Mutating an antibody Fv against a DUF3846 domain-containing protein

The target is a DUF3846 domain-containing protein. Its site combines an acidic loop, several strands with their neighboring loops, and the C-terminal tail of the chain shown.

Target sequence: MALHIRTNLQTTIVNQTTNPDYFYAEDAEDGDIGMTLPAMQKLVGGFIETVRLAKPVVVEKVSYAWLVINEEGKLSGLAFNAIATKLAKLDNSIGISDVIVGDALLLEHGEIN

Starting Fv: VH: DVQLQESGPGLVKPSQSLSLTCSVTGYSITKGGEWNWIRQFPGNKLEWMGYITFLGNIDYNPSLKNRVSITRDTSKNQFFLKLNSVTAEDTARYYCTREIKESAYWGQGTLVTVSA VL: DIVMTQSQKFMSTSVGDRVSITCKASQNVNNVLAWYQQKPGQSPKLLIYSATNRQTGVPDRFTGSGSGTDFTLTINNMKSEDLADYFCQQSFALPYTFGAGTKLELK

Here is the predicted structure of the unmutated complex.
């Protein structure tokens, strides 16, 4: 299960039911599970970078351990993401003067496959 | 099938570095996952040492301070552990693992003894 | 660090018994808790993920329960092949931490 965090402050649940093409099939070989890399890149709008939250975000009893962001967002001039920036700063995962730009994803522990 | 295999010297002298290799077959370490090092001490205590992700993100157990480094060679589908300034307290069985939500893959482990 | 406490280091049991192994976290770990089984000379094997879900191929006699800080692994109709060390592990927060283990022994 994932949360898509848009720069317009909307968040959307993305899961195997709502977006089956974004996830490995339940019978995938080699233990593949969770969101695929192409899906993460599509939702973020480019190549991705992952940030492990030292303490995960819990929303509606789901624990999200990974913040996925656009690797080149600042170079591409993407808009400020207030929600993603606040989460990363509260976790001390980015520097005090740093920011996150562009759409972001929250992923569950063990679902960065 | 995904398989992990640890290799490296079984005996290391105090104050030197231990270096281990995890060779992965059946899955690309750049496709996905958290690629971990975990050690088990005499007496069975388990300690997570750190990981490198499929994208190269690294986190270490702070208990190891700055003694640990984890790296990878994606062309060989291998990742590595280096632990500096070892003492007898670093004697353990070292495992490499792949963790995902619904499964965990463990190597057979390699015993490393730190002794003069 | 989140300390995982397995209060019983040893448990004596008999074939056919119902056995309950407890694990307590020093902080809330939600449901992000795994149970591992380890037999002598073998690597740990995942039994339960997300506190309650059996890994593929794990027999139905193994059940996980709990959330937050208090977790239990229950073995119904214990078999001789279930004699092993059992560890809980949280992966909610860094660093990941393990309990000290519980060894099941025959009476």

No assay stands behind this account: every structure and every effect on binding is a model's prediction. Numbering is sequential along each chain. Binder residues carry VH or VL, and all others belong to the target. Each candidate is compared with the baseline, the best design so far, and only mutations that improve on it are kept.

If VH G32F is engineered into CDR-H1, the target is predicted to find the Fv a much looser partner. Glycine makes a backbone-to-backbone hydrogen bond with N113, whereas the mutant cannot be placed reliably. A ring may not fit so near the tail.

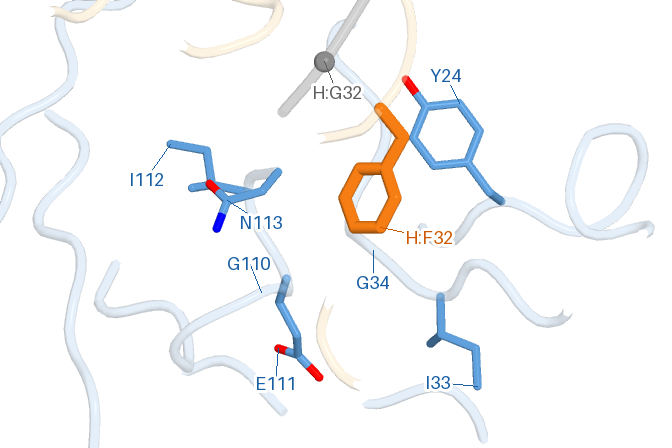
VH G32F near target Y24 and N113, with the old residue gray, the new one orange and the target blue. In every panel, a dashed line is a polar contact in that particular model; the description keeps to bonds found in a majority of the models.

Introduced into the baseline, VL F92L produces a large predicted loss in binding. The CDR-L3 phenylalanine rests against P56, V58 and S63 while its backbone hydrogen-bonds to R52. Leucine yields no trustworthy complex, perhaps because it cannot span that patch as a broad ring does.

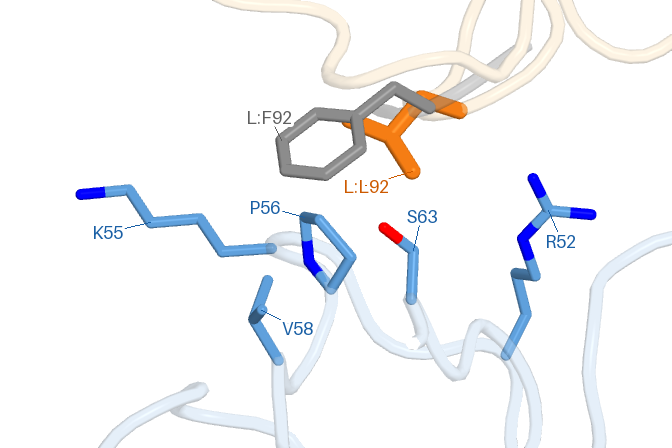
VL F92L beside target R52, P56, V58 and S63.

All told, the VH I100G candidate is expected to bind more weakly. Isoleucine in CDR-H3 lies against G31 and I33, and with glycine the docking becomes uncertain. Removing the side chain probably leaves a gap and loosens the loop.

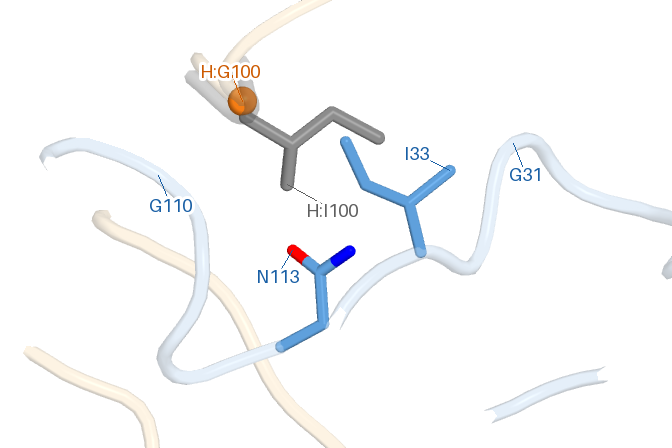
VH I100G near target G31 and I33.

Once VH I100N is in place, the Fv is predicted to bind much more tightly. Asparagine keeps the I33 contact, reaches N113 and hydrogen-bonds to the G31 backbone, suggesting that an amide suits this partly polar spot better than a hydrocarbon. Elsewhere, VH K101 shifts its packing from E111 to H109, VH T53 leaves I112, and VL S91 loses a hydrogen bond to H109. This candidate becomes the baseline.

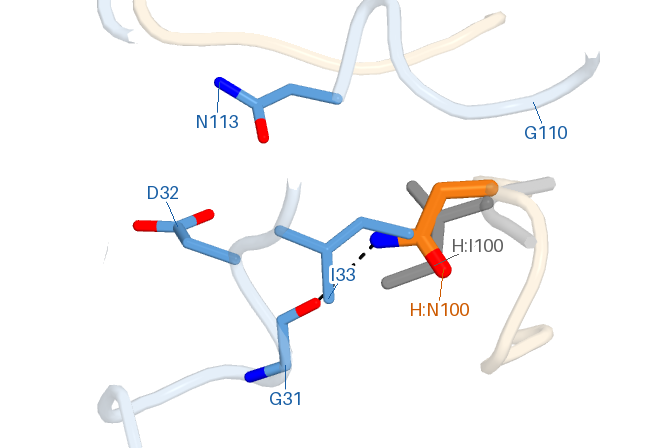
VH I100N among target G31, I33 and N113.

Basically, VH K101R pushes predicted binding sharply downward. This CDR-H3 lysine forms salt bridges with E108 and E111 and a backbone hydrogen bond with G110. Arginine preserves the charge but gives no dependable complex, so side-chain shape seems to matter too.

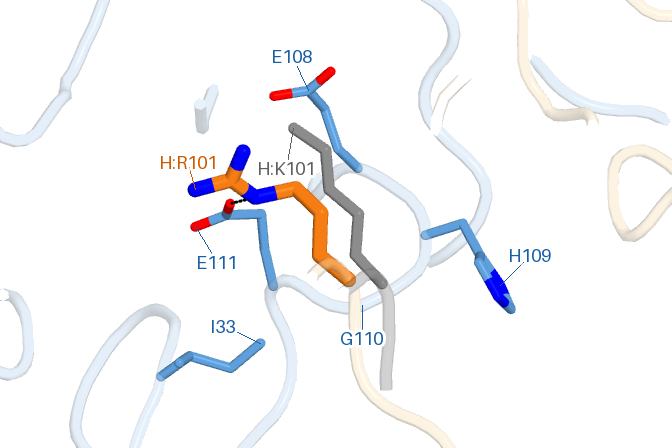
VH K101R beside target E108, G110 and E111.

Once VH R98L is in the sequence, computed affinity is far lower. The CDR-H3 arginine hydrogen-bonds to the D30 backbone and forms a salt bridge with D32. Leucine's side chain can do neither, which may explain why its binding arrangement is unresolved.

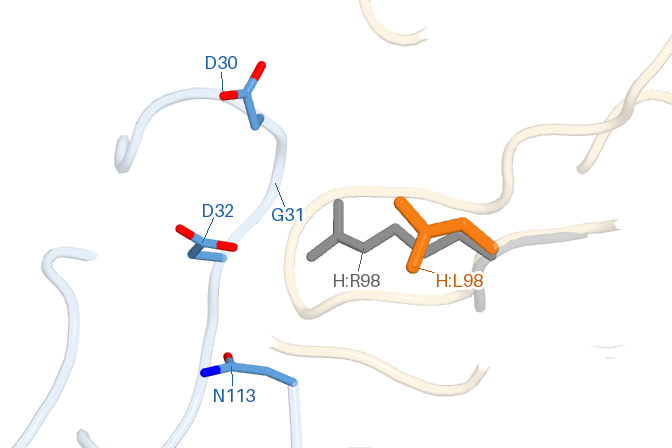
VH R98L laid onto the baseline pose, near target D30 and D32.

If VH E99T is engineered into CDR-H3, the target is expected to find the Fv a looser partner. Both glutamate and threonine only graze N113, though VL F92 loses its contact with S63. The local contacts do not explain this result.

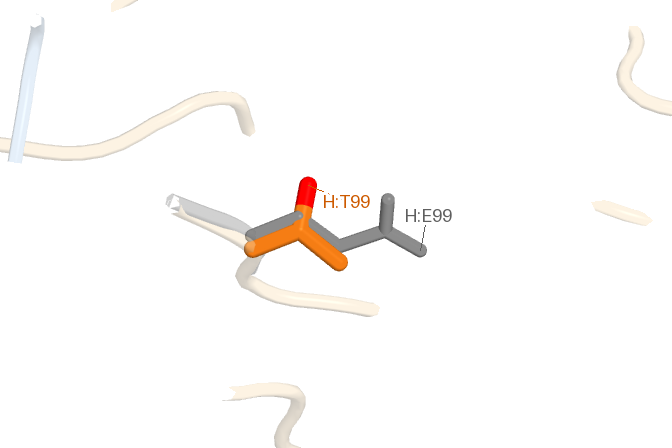
VH E99T, with no target residue close enough to draw.

Introduced into the baseline, VH K101S produces a large loss in modelled binding. Serine is short and neutral, unable to replace the salt bridges to E108 and E111, and no convincing complex emerges. Together with the arginine result, this suggests a need for both lysine's charge and its slender reach.

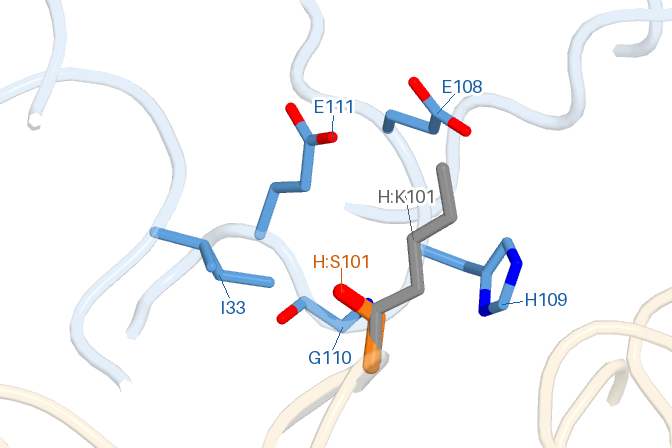
VH K101S laid onto the baseline pose, near target E108 and E111.

All told, the VH F54N candidate is predicted to bind more strongly. In CDR-H2, ring packing against I112 gives way to an asparagine that touches N113 and hydrogen-bonds to its backbone. VH L55 also reaches N113 and VL Y96 gains a hydrogen bond to R52, while VH N100 and VL S91 lose their respective contacts with those residues. The polar chain end plausibly prefers an amide. This candidate is the new baseline.

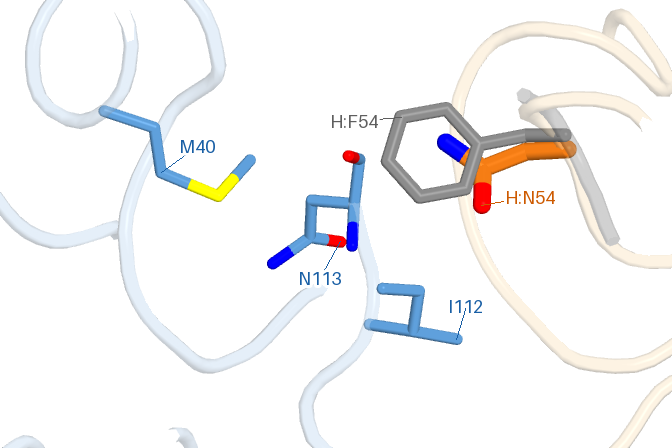
VH F54N near target M40, I112 and N113.

Once VH G33H is in place, the Fv is expected to bind much more loosely. The CDR-H1 glycine shares a backbone hydrogen bond with I112. Histidine instead hydrogen-bonds to W66 and presses against W66, G110 and I112. Although VH N100 gains a bond to D32, VH Y27 loses its own, and VH V2 leaves D30. The added bulk seems to displace a closely fitted loop.

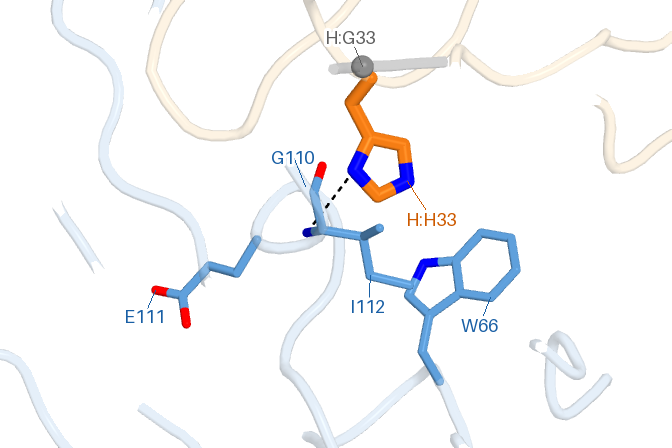
VH G33H among target W66, G110 and I112.

Basically, VH R98S pushes computed binding steeply downward. The links to D30 and D32 vanish, serine finds no lasting contact, and the Fv docks differently. As with leucine, losing the arginine appears to remove an anchor on the acidic loop.

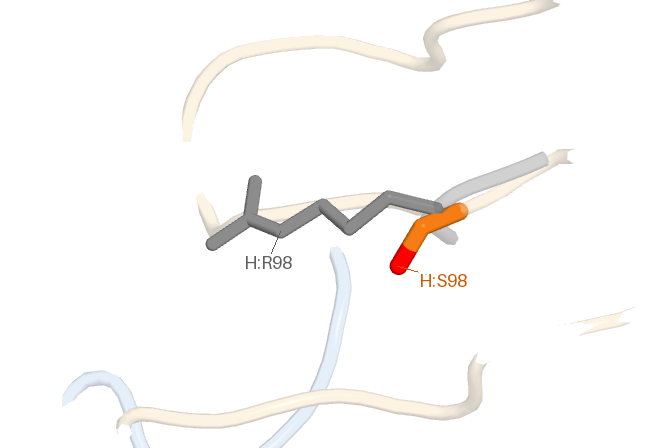
VH R98S, with the old binder laid onto the new pose and no target residue close enough to draw.

Once VH N57D is in the sequence, predicted affinity is much lower. This CDR-H2 position still touches W66 but loses its hydrogen bond to the T50 backbone, and VH N54 and VH L55 each lose a contact with N113. Aspartate matches asparagine in size but is charged and lacks the amide donor, a likely cause.

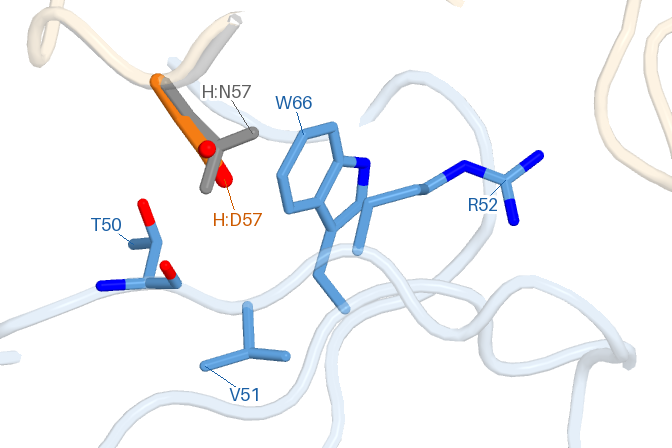
VH N57D beside target T50 and W66.

If VL V32S is engineered into CDR-L1, the target is predicted to find the Fv a far looser partner. Valine sits against H109, whereas serine merely brushes S63. Some contacts appear elsewhere, but VH G33 and VH N54 lose their hydrogen bonds to the tail. One small nonpolar contact may help seat that whole segment.

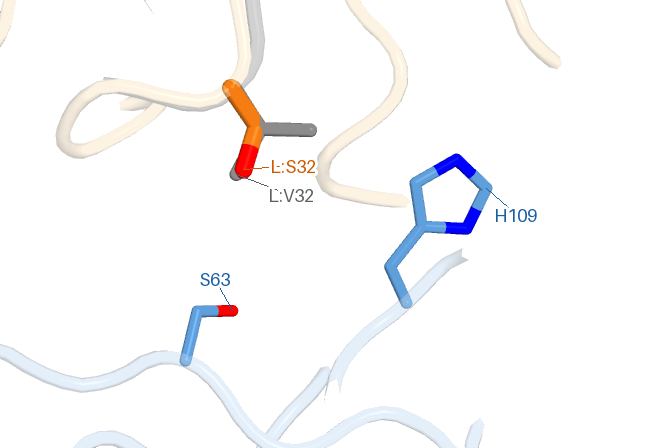
VL V32S near target S63 and H109.

Introduced into the baseline, VH E102R produces a predicted gain in binding. The CDR-H3 glutamate only leans on I33. Arginine keeps that contact, lies along E26 and hydrogen-bonds to the backbones of A25, E26, G31 and D32. Its multiple donors can gather several carbonyls at once, and positive charge should suit this acidic loop. The mutation joins the baseline.

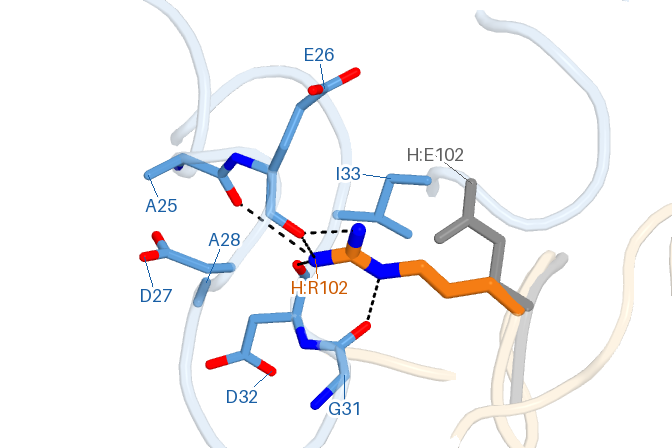
VH E102R among target A25, E26, G31, D32 and I33.

All told, the VH R102K candidate is computed to bind more weakly. Lysine only skims D30 through I33, and the hydrogen-bond network disappears, although VL S91 regains its backbone bond to R52. Charge alone seems insufficient without arginine's forked, donor-rich tip.

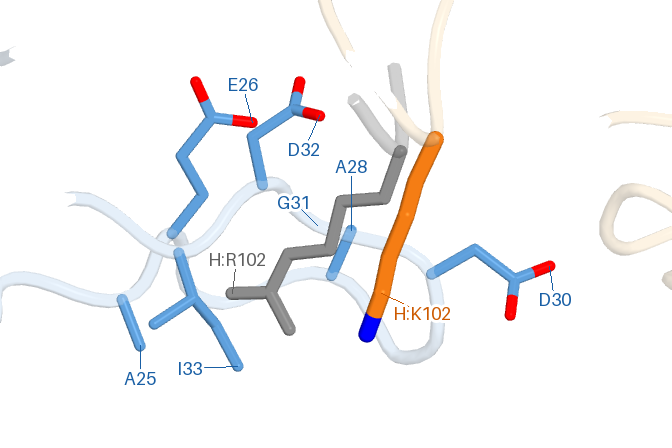
VH R102K near target A25, E26 and D30 through I33.

Once VH N57Y is in place, the Fv is predicted to bind far more loosely. In the current baseline, asparagine hydrogen-bonds to both the backbone and side chain of T50. Tyrosine covers T50, V51, R52 and W66 but makes neither bond. Meanwhile, VH V2 and VH Y27 leave D30 as CDR-H3 gains contacts with D32. Wider packing apparently cannot replace a well-placed amide.

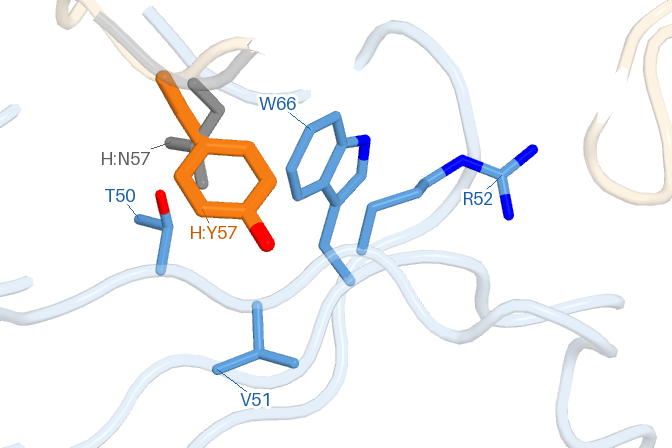
VH N57Y beside target T50, V51, R52 and W66.

Basically, VL V32Y pushes modelled binding strongly downward. Tyrosine retains valine's H109 contact and adds hydrogen bonds to E108 and the S63 backbone. However, VH K101 loses its salt bridge with E111, VL N30 its bond to K61, and VH L55 its contact with N113. The larger residue seems to gain its contacts at the expense of more valuable ones.

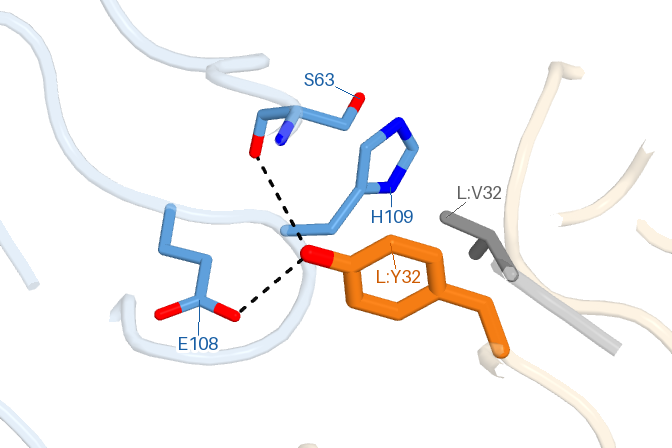
VL V32Y among target S63, E108 and H109.

The best design overall carries VH F54N, VH I100N and VH E102R. It is predicted to bind much more strongly than the starting Fv, with a confidently modelled interface.

Final Fv: VH: DVQLQESGPGLVKPSQSLSLTCSVTGYSITKGGEWNWIRQFPGNKLEWMGYITNLGNIDYNPSLKNRVSITRDTSKNQFFLKLNSVTAEDTARYYCTRENKRSAYWGQGTLVTVSA VL: DIVMTQSQKFMSTSVGDRVSITCKASQNVNNVLAWYQQKPGQSPKLLIYSATNRQTGVPDRFTGSGSGTDFTLTINNMKSEDLADYFCQQSFALPYTFGAGTKLELK

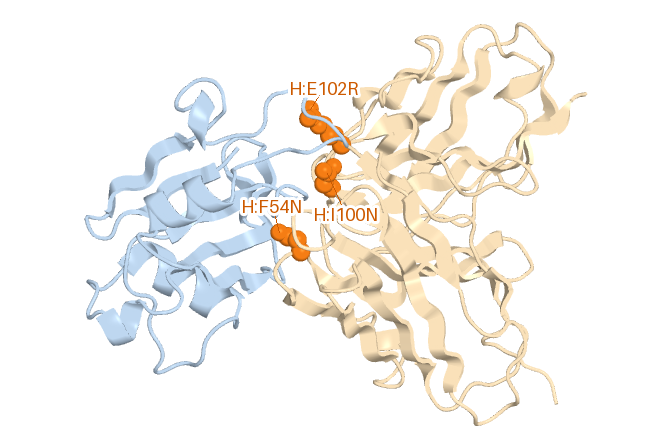
The final complex, with the target pale blue, the binder pale orange and the mutated side chains as orange spheres.

Against this target, the predictions favor hydrogen-bond donors facing exposed backbone and positive charges of the appropriate shape. The acidic loop prefers arginine at VH 98 and VH 102 and asparagine at VH 100, while E108 and E111 prefer lysine at VH 101. Asparagines at VH 54 and VH 57 suit N113 and T50, respectively. Nonpolar support comes from an aromatic ring at VL 92, over P56 and V58, and a compact valine at VL 32, against H109.

The predictions argue against bulky replacements for VH G32 and VH G33, against removing the side chain at VH 100, and, for unclear reasons, against threonine at VH 99. They also discourage treating lysine and arginine as interchangeable, or adding large rings that gain local contacts while disturbing established hydrogen bonds and salt bridges.